# Tuning a nanobody against a Lactococcus prophage protein

The starting design is a 118-residue nanobody directed at a prophage protein from Lactococcus, or possibly one domain of that protein.

Target sequence: MQAKYRGQLVEVWKISHRPIRETWVRHAFEQERLSWNEWNKNVLNFESISGDLALVGDFLIQKDGRRFHVVSRENVQRDLVFIDTEANYKIGN

Starting nanobody: EVQLQASGGGLVQPGGSLRLSCAASGITVSDYTMSWYRQAPGKQREVVATITRLGTTFYQDSVEGRFTISRDMAKNTVYLQMNSLKPEDTAVYFCNARDVFTPDDQYWGQGTQVTVSS

This is the structural model for those sequences.
């Protein structure tokens, strides 16, 4: 799903153990850029500049296939504006 | 049916070596995150070594440099080579296969006892 993060369009995944529908997330697991922590399955391992912790229930975001960022569930309403799935234009004919 | 058959445990003197084997059926080991866990009496089961689907390895600090996880695709088998064994390595060792996407989807082998006599 998509959202705006600090005015930028990003891909968003709510971190969960449910079946993953987001292709960019599945691809990231296949490339091992994401993995479930060996000691705690509720922790998501990911490449982080600042060493941020990613937990089940938090939101993983990515812009343009670049590095991952985490928005905590406590900050989601403040930091993310979700975009409904709409076509960018309508074909009249 | 998925089966993970762990073997190779035994009694060994400190400084000795053992190789554990985990023969898998019903899954292909290269499709899963494969790990060895151990559980000593009165302690919690803990991960010792992991080999990912792409072959990247991780080790618990206490065994790094002494233990090596590997796999043989032709035999569909995961190994744990344990060198420079210490009494604190005494435990039941378990083989585990975990789904990459859904960590609750996992399989456990039966344990194999490793005893390092002081």
């Amino acid at each position: 799903m998509q959202a705006k993060y600090r005015g930028q369009l990003v891909e968003v995944w709510k971190i969960s153990h449910r079946p993953i529908r987001e292709t960019w997330v599945r691809h990231a697991f296949e490339q091992e850029r994401l993995s479930w922590n060996e000691w705690n399955k509720n922790v998501l391992n990911f490449e982080s500049i600042s060493g941020d912790l990613a937990l089940v229930g938090d939101f993983l975001i990515q812009k343009d296939g670049r590095r991952f960022h985490v928005v905590s569930r406590e900050n989601v309403q403040r930091d993310l504006v979700f975009i409904d799935t709409e076509a960018n234009y309508k074909i009249g004919n | 049916e998925v089966q993970l058959q762990a073997s190779g445990g035994g009694l060994v003197q400190p400084g000795g070596s053992l190789r554990l084997s985990c023969a898998a059926s019903g899954i292909t080991v290269s499709d899963y995150t494969m790990s060895w866990y151990r559980q000593a009496p009165g302690k919690q089961r803990e991960v010792v070594a992991t080999i990912t689907r792409l072959g990247t390895t991780f080790y618990q600090d206490s065994v790094e440099g002494r233990f090596t996880i590997s796999r043989d695709m032709a035999k569909n088998t995961v190994y744990l080579q344990m060198n420079s064994l210490k009494p604190e390595d005494t435990a039941v060792y378990f083989c585990n296969a975990r789904d990459v996407f859904t960590p609750d989807d996992q399989y456990w082998g039966q344990g194999t006892q490793v005893t390092v006599s002081s």

Residues are numbered sequentially along each chain, not by an antibody scheme. All structures and binding effects here are computed rather than measured, so they may be mistaken.

The nanobody sits on the target mainly through CDR2 and CDR3. In CDR2, Thr52, Arg53 and Leu54 gather around the target's Glu32, while Thr50 rests against its Glu38. In CDR3, Phe101 nestles among the target's Ile20, Arg26, Phe29 and Glu30, and Pro103 lies against its His17, Trp36 and Lys41. The nanobody's Asp104 forms a salt bridge with that lysine, and framework residue Val47 meets the target's Trp39.

Each design mutates the reference, meaning the best design so far, and is compared with it.

## 1. R53K + R98I

This pair is predicted to destabilize the complex strongly. In the reference, Arg53 in CDR2 and Arg98 in CDR3 hydrogen-bond to the target backbone at Glu30 and Asn37, respectively. Lysine is shorter than arginine, and isoleucine has no side-chain donor, so either link could suffer. The mutant cannot be placed reliably, leaving the cause open.

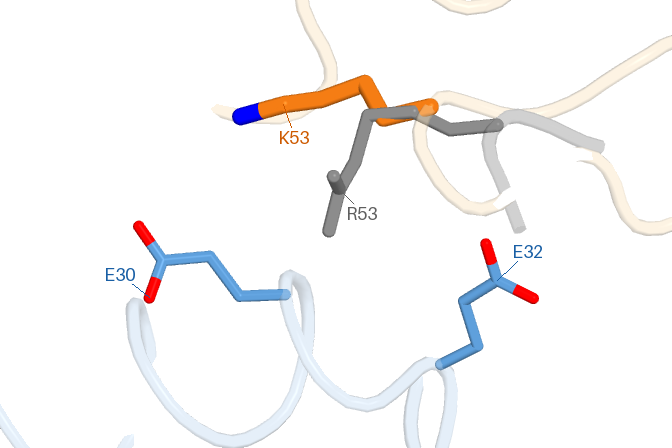
R53K beside the target's Glu30 and Glu32, with the old side chain gray, the new one orange and target residues blue. Each close-up shows one of several predicted models, with close polar atoms joined by dashes; some don't hold up in repeat predictions, and the text doesn't count them.

## 2. T56K + P103I

Together these mutations are expected to hurt binding badly. Thr56 in CDR2 only grazes the target's Glu32, whereas Pro103 fits against its His17, Trp36 and Lys41. No dependable pose emerges. Losing proline's ring might loosen CDR3, though the new lysine could also contribute.

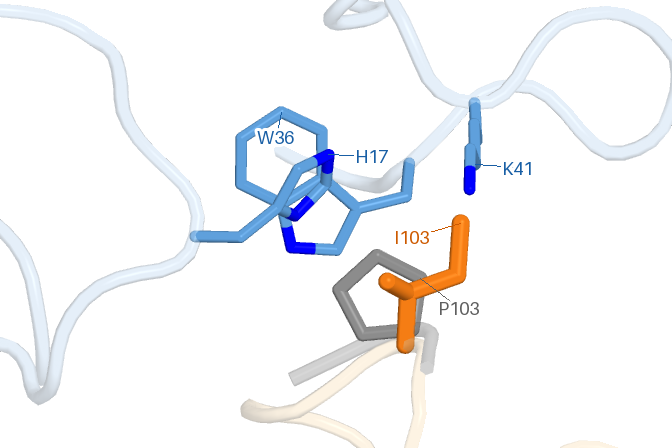
P103I with the target's His17, Trp36 and Lys41.

## 3. T50I + F101Y

The prediction here is a less stable complex. Isoleucine removes a hydroxyl beside the target's Glu38, and tyrosine adds one to the ring lodged near its Ile20 and Phe29. Either could mismatch the polarity of its surroundings, but the pose is too uncertain to tell.

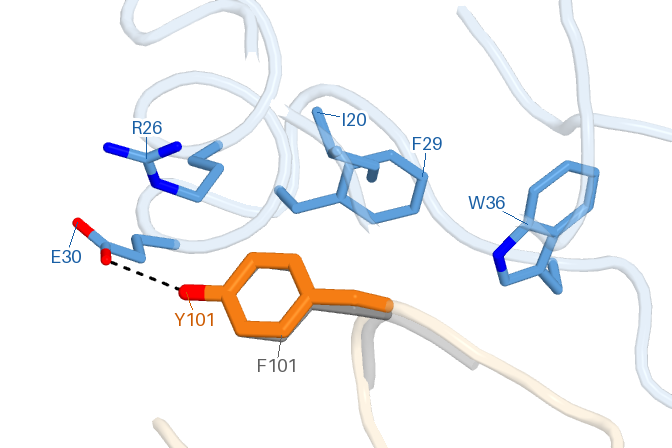
F101Y among the target's Ile20, Arg26, Phe29, Glu30 and Trp36.

## 4. T52D + F101Y

Pairing the same tyrosine with T52D is expected to hurt considerably. Thr52 hydrogen-bonds to the target's Glu32, and aspartate would put one negative charge beside another. Repulsion is plausible, although there is no trustworthy pose and neither mutation is tested alone.

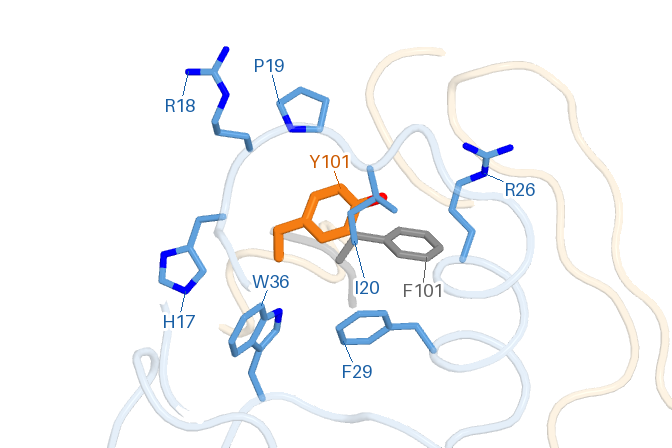
F101Y with nearby target residues, including Ile20, Arg26, Phe29 and Trp36.

## 5. T102N

This single CDR3 mutation is predicted to stabilize the complex. Thr102 only brushes the target's His17 and Trp36, while asparagine hydrogen-bonds to the His17 backbone, probably because its amide reaches farther. The nanobody's Arg98 also gains a hydrogen bond to the target's Trp36 backbone, though Leu54 loses touch with the target's Gln31. The design becomes the reference, carrying Asn102 forward.

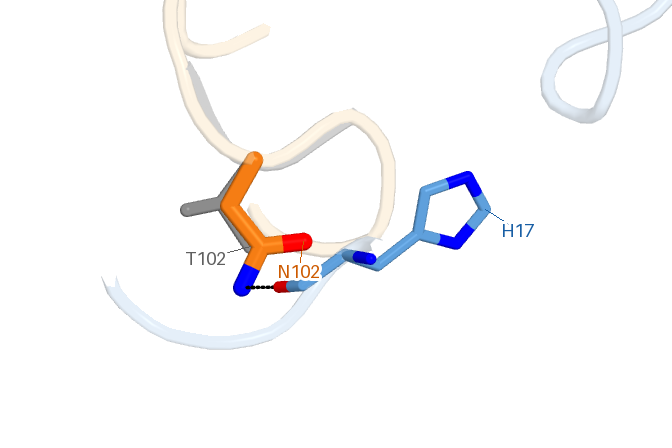
T102N next to the target's His17.

## 6. T52K + F101W

A large loss of stability is predicted for these mutations. Lys52 gives up threonine's hydrogen bond to the target's Glu32 but reaches its Ser35 and forms a salt bridge with its Glu38. Trp101 keeps phenylalanine's neighbors and adds a hydrogen bond to the target's Arg26 backbone.

Meanwhile, the nanobody's Arg98 loses its bonds to the target backbone at Trp36 and Asn37. The bulkier side chains may shift the fit, at a cost that their new contacts do not repay.

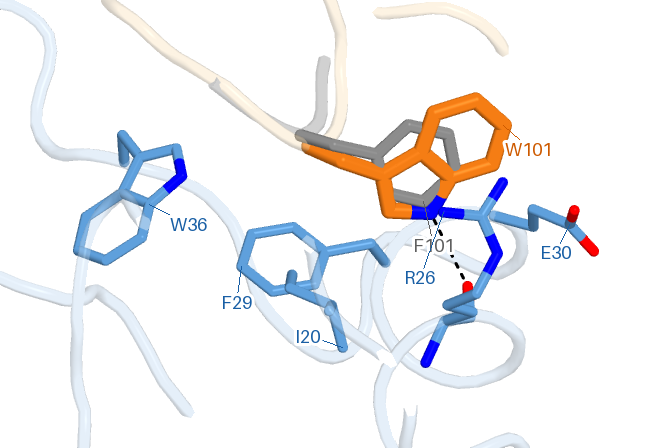
F101W amid the target's Ile20, Arg26, Phe29, Glu30 and Trp36.

## 7. L54Y

On its own, L54Y is expected to hurt binding severely. Leu54 in CDR2 lies against the target's Glu32 and hydrogen-bonds to it through the backbone. The mutant has no reliable pose, but a large, rigid ring may crowd this close approach.

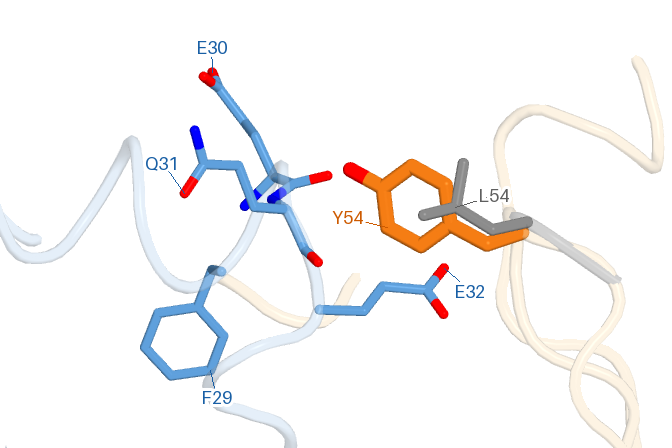
L54Y overlaid on the earlier design's pose, near the target's Phe29, Glu30, Gln31 and Glu32.

## 8. P103L

Leucine here is predicted to destabilize the complex markedly, and the mutant cannot be positioned with confidence. This time the proline is the only residue changed. Hydrophobicity alone seems insufficient against the target's His17, Trp36 and Lys41, which suggests that proline's compact shape or backbone restraint matters.

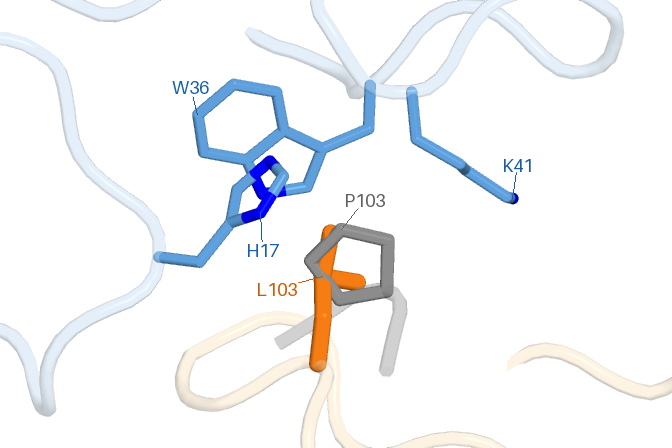
P103L beside the target's His17, Trp36 and Lys41.

## 9. D104G

Removing this CDR3 side chain is expected to hurt a great deal. The salt bridge to the target's Lys41 disappears, and glycine makes no lasting contact in its place. The nanobody's Arg98 also loses its bond to the target's Asn37 backbone, hinting that glycine's flexibility unsettles the loop.

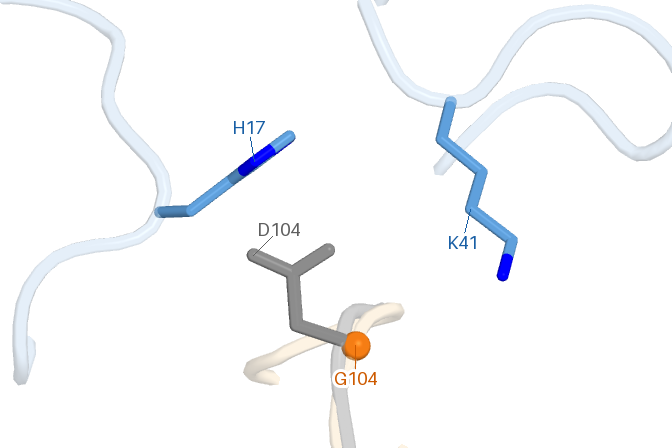
D104G near the target's His17 and Lys41.

## 10. F58K + V100R

These mutations are expected to help. Phe58 in CDR2 hardly reaches the target's Glu38, but lysine forms a salt bridge with it. In CDR3, Arg100 trades valine's contact with the target's Phe29 for a salt bridge with its Glu30. The nanobody's Arg53 also gains salt bridges with Glu30 and Glu32.

Positive charge appears to suit this acidic stretch, although the credit cannot be divided. Both mutations enter the reference.

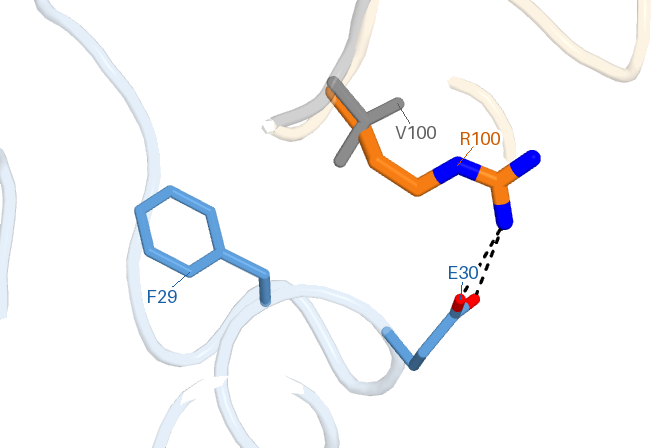
V100R with the target's Phe29 and Glu30.

## 11. L54Y + R98S

The complex is predicted to be far less stable with this pair, and its pose is unresolved. Serine is probably too short to keep Arg98's bonds to the target backbone at Trp36 and Asn37. However, L54Y was unfavorable alone in design 7, so the serine's own effect is unknown.

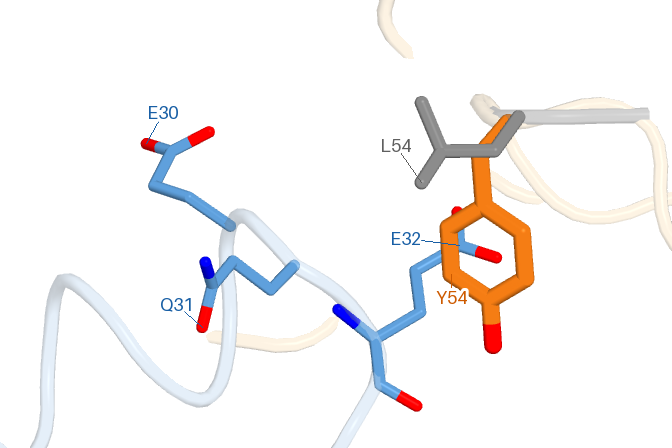
L54Y overlaid on the earlier design's pose, beside the target's Glu30, Gln31 and Glu32.

## 12. K58M + P103I

This combination is expected to hurt substantially. Methionine lacks the charge that pairs Lys58 with the target's Glu38, and isoleucine again replaces the closely fitting proline. Both are plausible liabilities, but no credible pose is available to separate them.

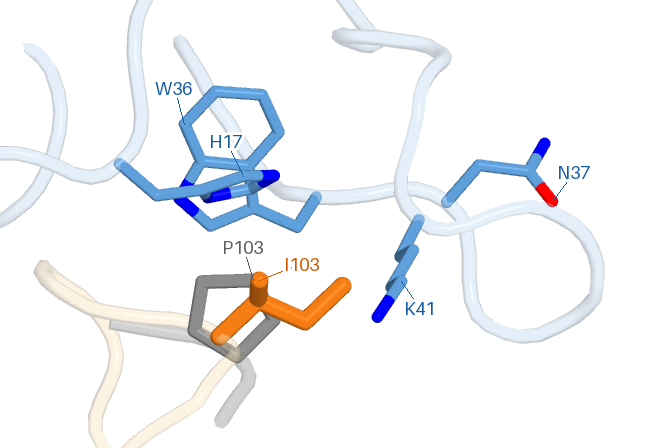
P103I near the target's His17, Trp36, Asn37 and Lys41.

## 13. R53L + R98W

Replacing both arginines is predicted to destabilize the complex sharply. Leu53 gives up the salt bridges with the target's Glu30 and Glu32 and only skims the latter. Trp98 leans against the target's Trp36 and Lys41 instead of hydrogen-bonding to its backbone. The nanobody's Arg100 also loses its salt bridge to Glu30. New hydrogen bonds from Thr56 and the Arg100 backbone apparently do not compensate.

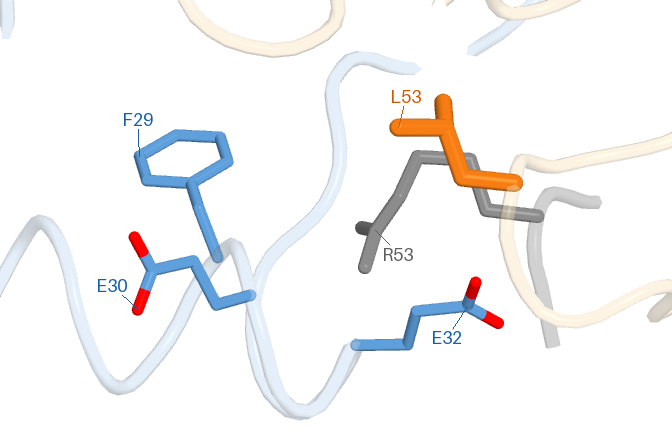
R53L with the target's Phe29, Glu30 and Glu32.

## 14. R53P + D104L

The computed effect of this pair is stabilizing. Pro53 loses arginine's salt bridges and keeps only a faint contact with the target's Glu32. Leu104 exchanges the salt bridge to the target's Lys41 for a nonpolar contact with its His17. The nanobody's Asn102 regains its bond to the His17 backbone, which had lapsed, while Arg100 loses its hold on the target's Glu30.

The contacts do not readily explain the gain. Proline may stiffen CDR2, and leucine, unlike glycine, may brace CDR3 against the target. Both mutations are carried into the new reference.

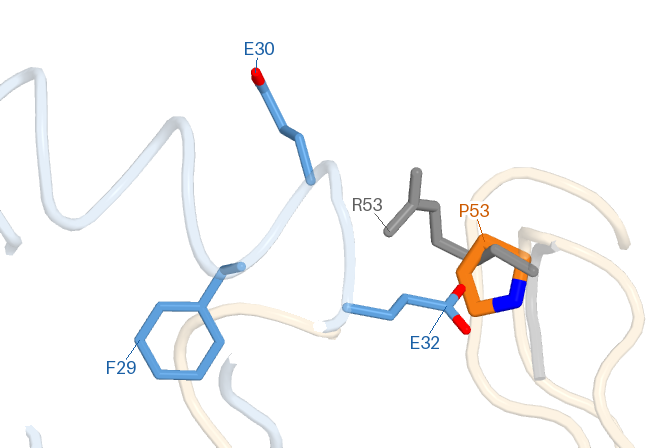
R53P beside the target's Phe29, Glu30 and Glu32.

## 15. R98H + P103V

These CDR3 mutations are expected to hurt. Arg98 bonds to the target's Asn37 backbone, despite lying close to the like-charged Lys41, and histidine bonds to the target's Glu38 instead. Val103 still meets Trp36 and Lys41 but loses His17. Any relief from repulsion seems to be outweighed by the lost contacts.

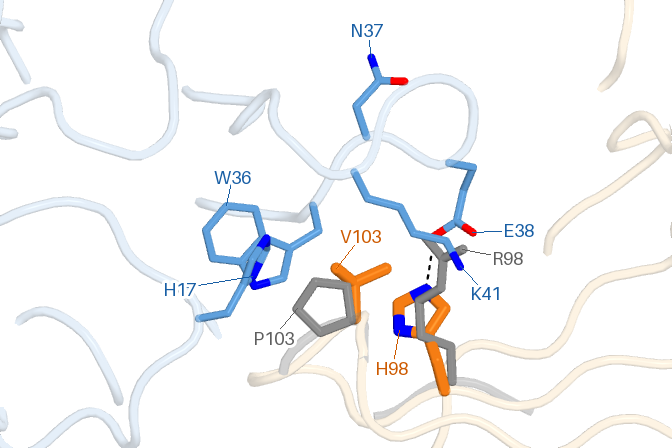
R98H + P103V with the target's His17, Trp36, Asn37, Glu38 and Lys41.

## 16. R100V + L104D

Restoring these starting residues is predicted to destabilize the complex greatly. Val100 recovers its contact with the target's Phe29, replacing an arginine that makes only glancing contacts. Asp104 leaves the target's His17 and re-forms the salt bridge with its Lys41.

The contacts offer no clear explanation. Both reversions make the nanobody's charge less positive, which may matter opposite the target's glutamates.

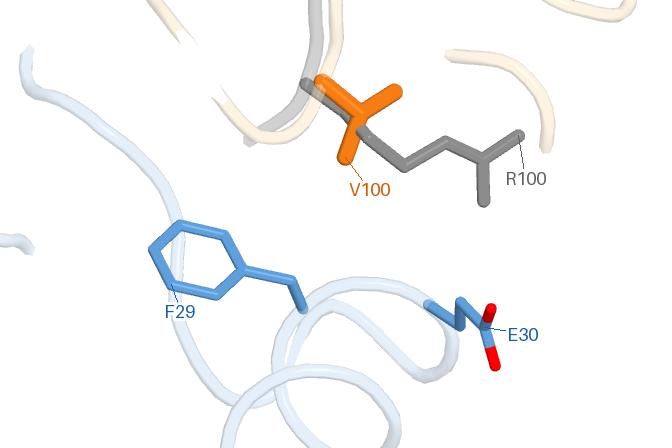
R100V near the target's Phe29 and Glu30.

## 17. F101E

Glutamate at this position is expected to hurt heavily, and no convincing pose is found. Phe101 supplies a broad nonpolar surface to the target's Ile20, Arg26, Phe29 and Glu30. Burying a carboxylate there is probably costly, even with Arg26 nearby.

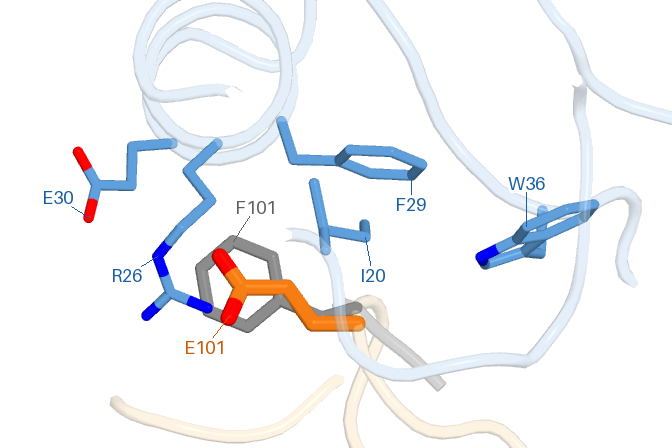
F101E overlaid on the earlier design's pose, among the target's Ile20, Arg26, Phe29, Glu30 and Trp36.

## What the predictions favor

Design 14 is the best overall, carrying R53P + F58K + V100R + T102N + D104L. It is predicted to bind far better than the starting design, although its modelled interface is only moderately certain.

Final nanobody: EVQLQASGGGLVQPGGSLRLSCAASGITVSDYTMSWYRQAPGKQREVVATITPLGTTKYQDSVEGRFTISRDMAKNTVYLQMNSLKPEDTAVYFCNARDRFNPLDQYWGQGTQVTVSS

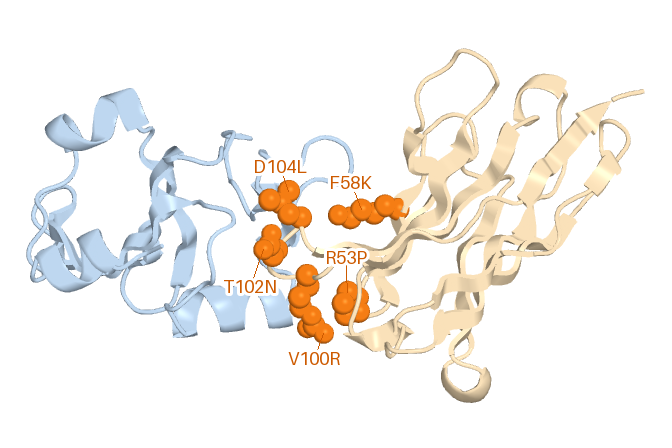
The whole final complex, with the target pale blue, the nanobody pale orange and side chains that differ from the start as orange spheres.

In CDR3, the predictions favor phenylalanine at 101 against the target's Ile20 and Phe29, and proline at 103 against its His17, Trp36 and Lys41. They also favor hydrogen-bonding side chains that reach the target backbone: Arg98 for Asn37 and Asn102 for His17.

In CDR2, they favor keeping the small, polar Thr52 and the aliphatic Leu54 at the target's Glu32, with Lys58 opposite its Glu38. Lys58 and Arg100 are supported only as a pair, as are Pro53 and Leu104.

The clearest things to avoid are tyrosine at 54, glutamate at 101, leucine at 103 and glycine at 104, each predicted to hurt on its own. Every design replacing Thr52 or Arg98 also fares worse, though always alongside another mutation. Overall, the predictions favor preserving the close fit of both loops and adding complementary contacts where side chains scarcely reach the target.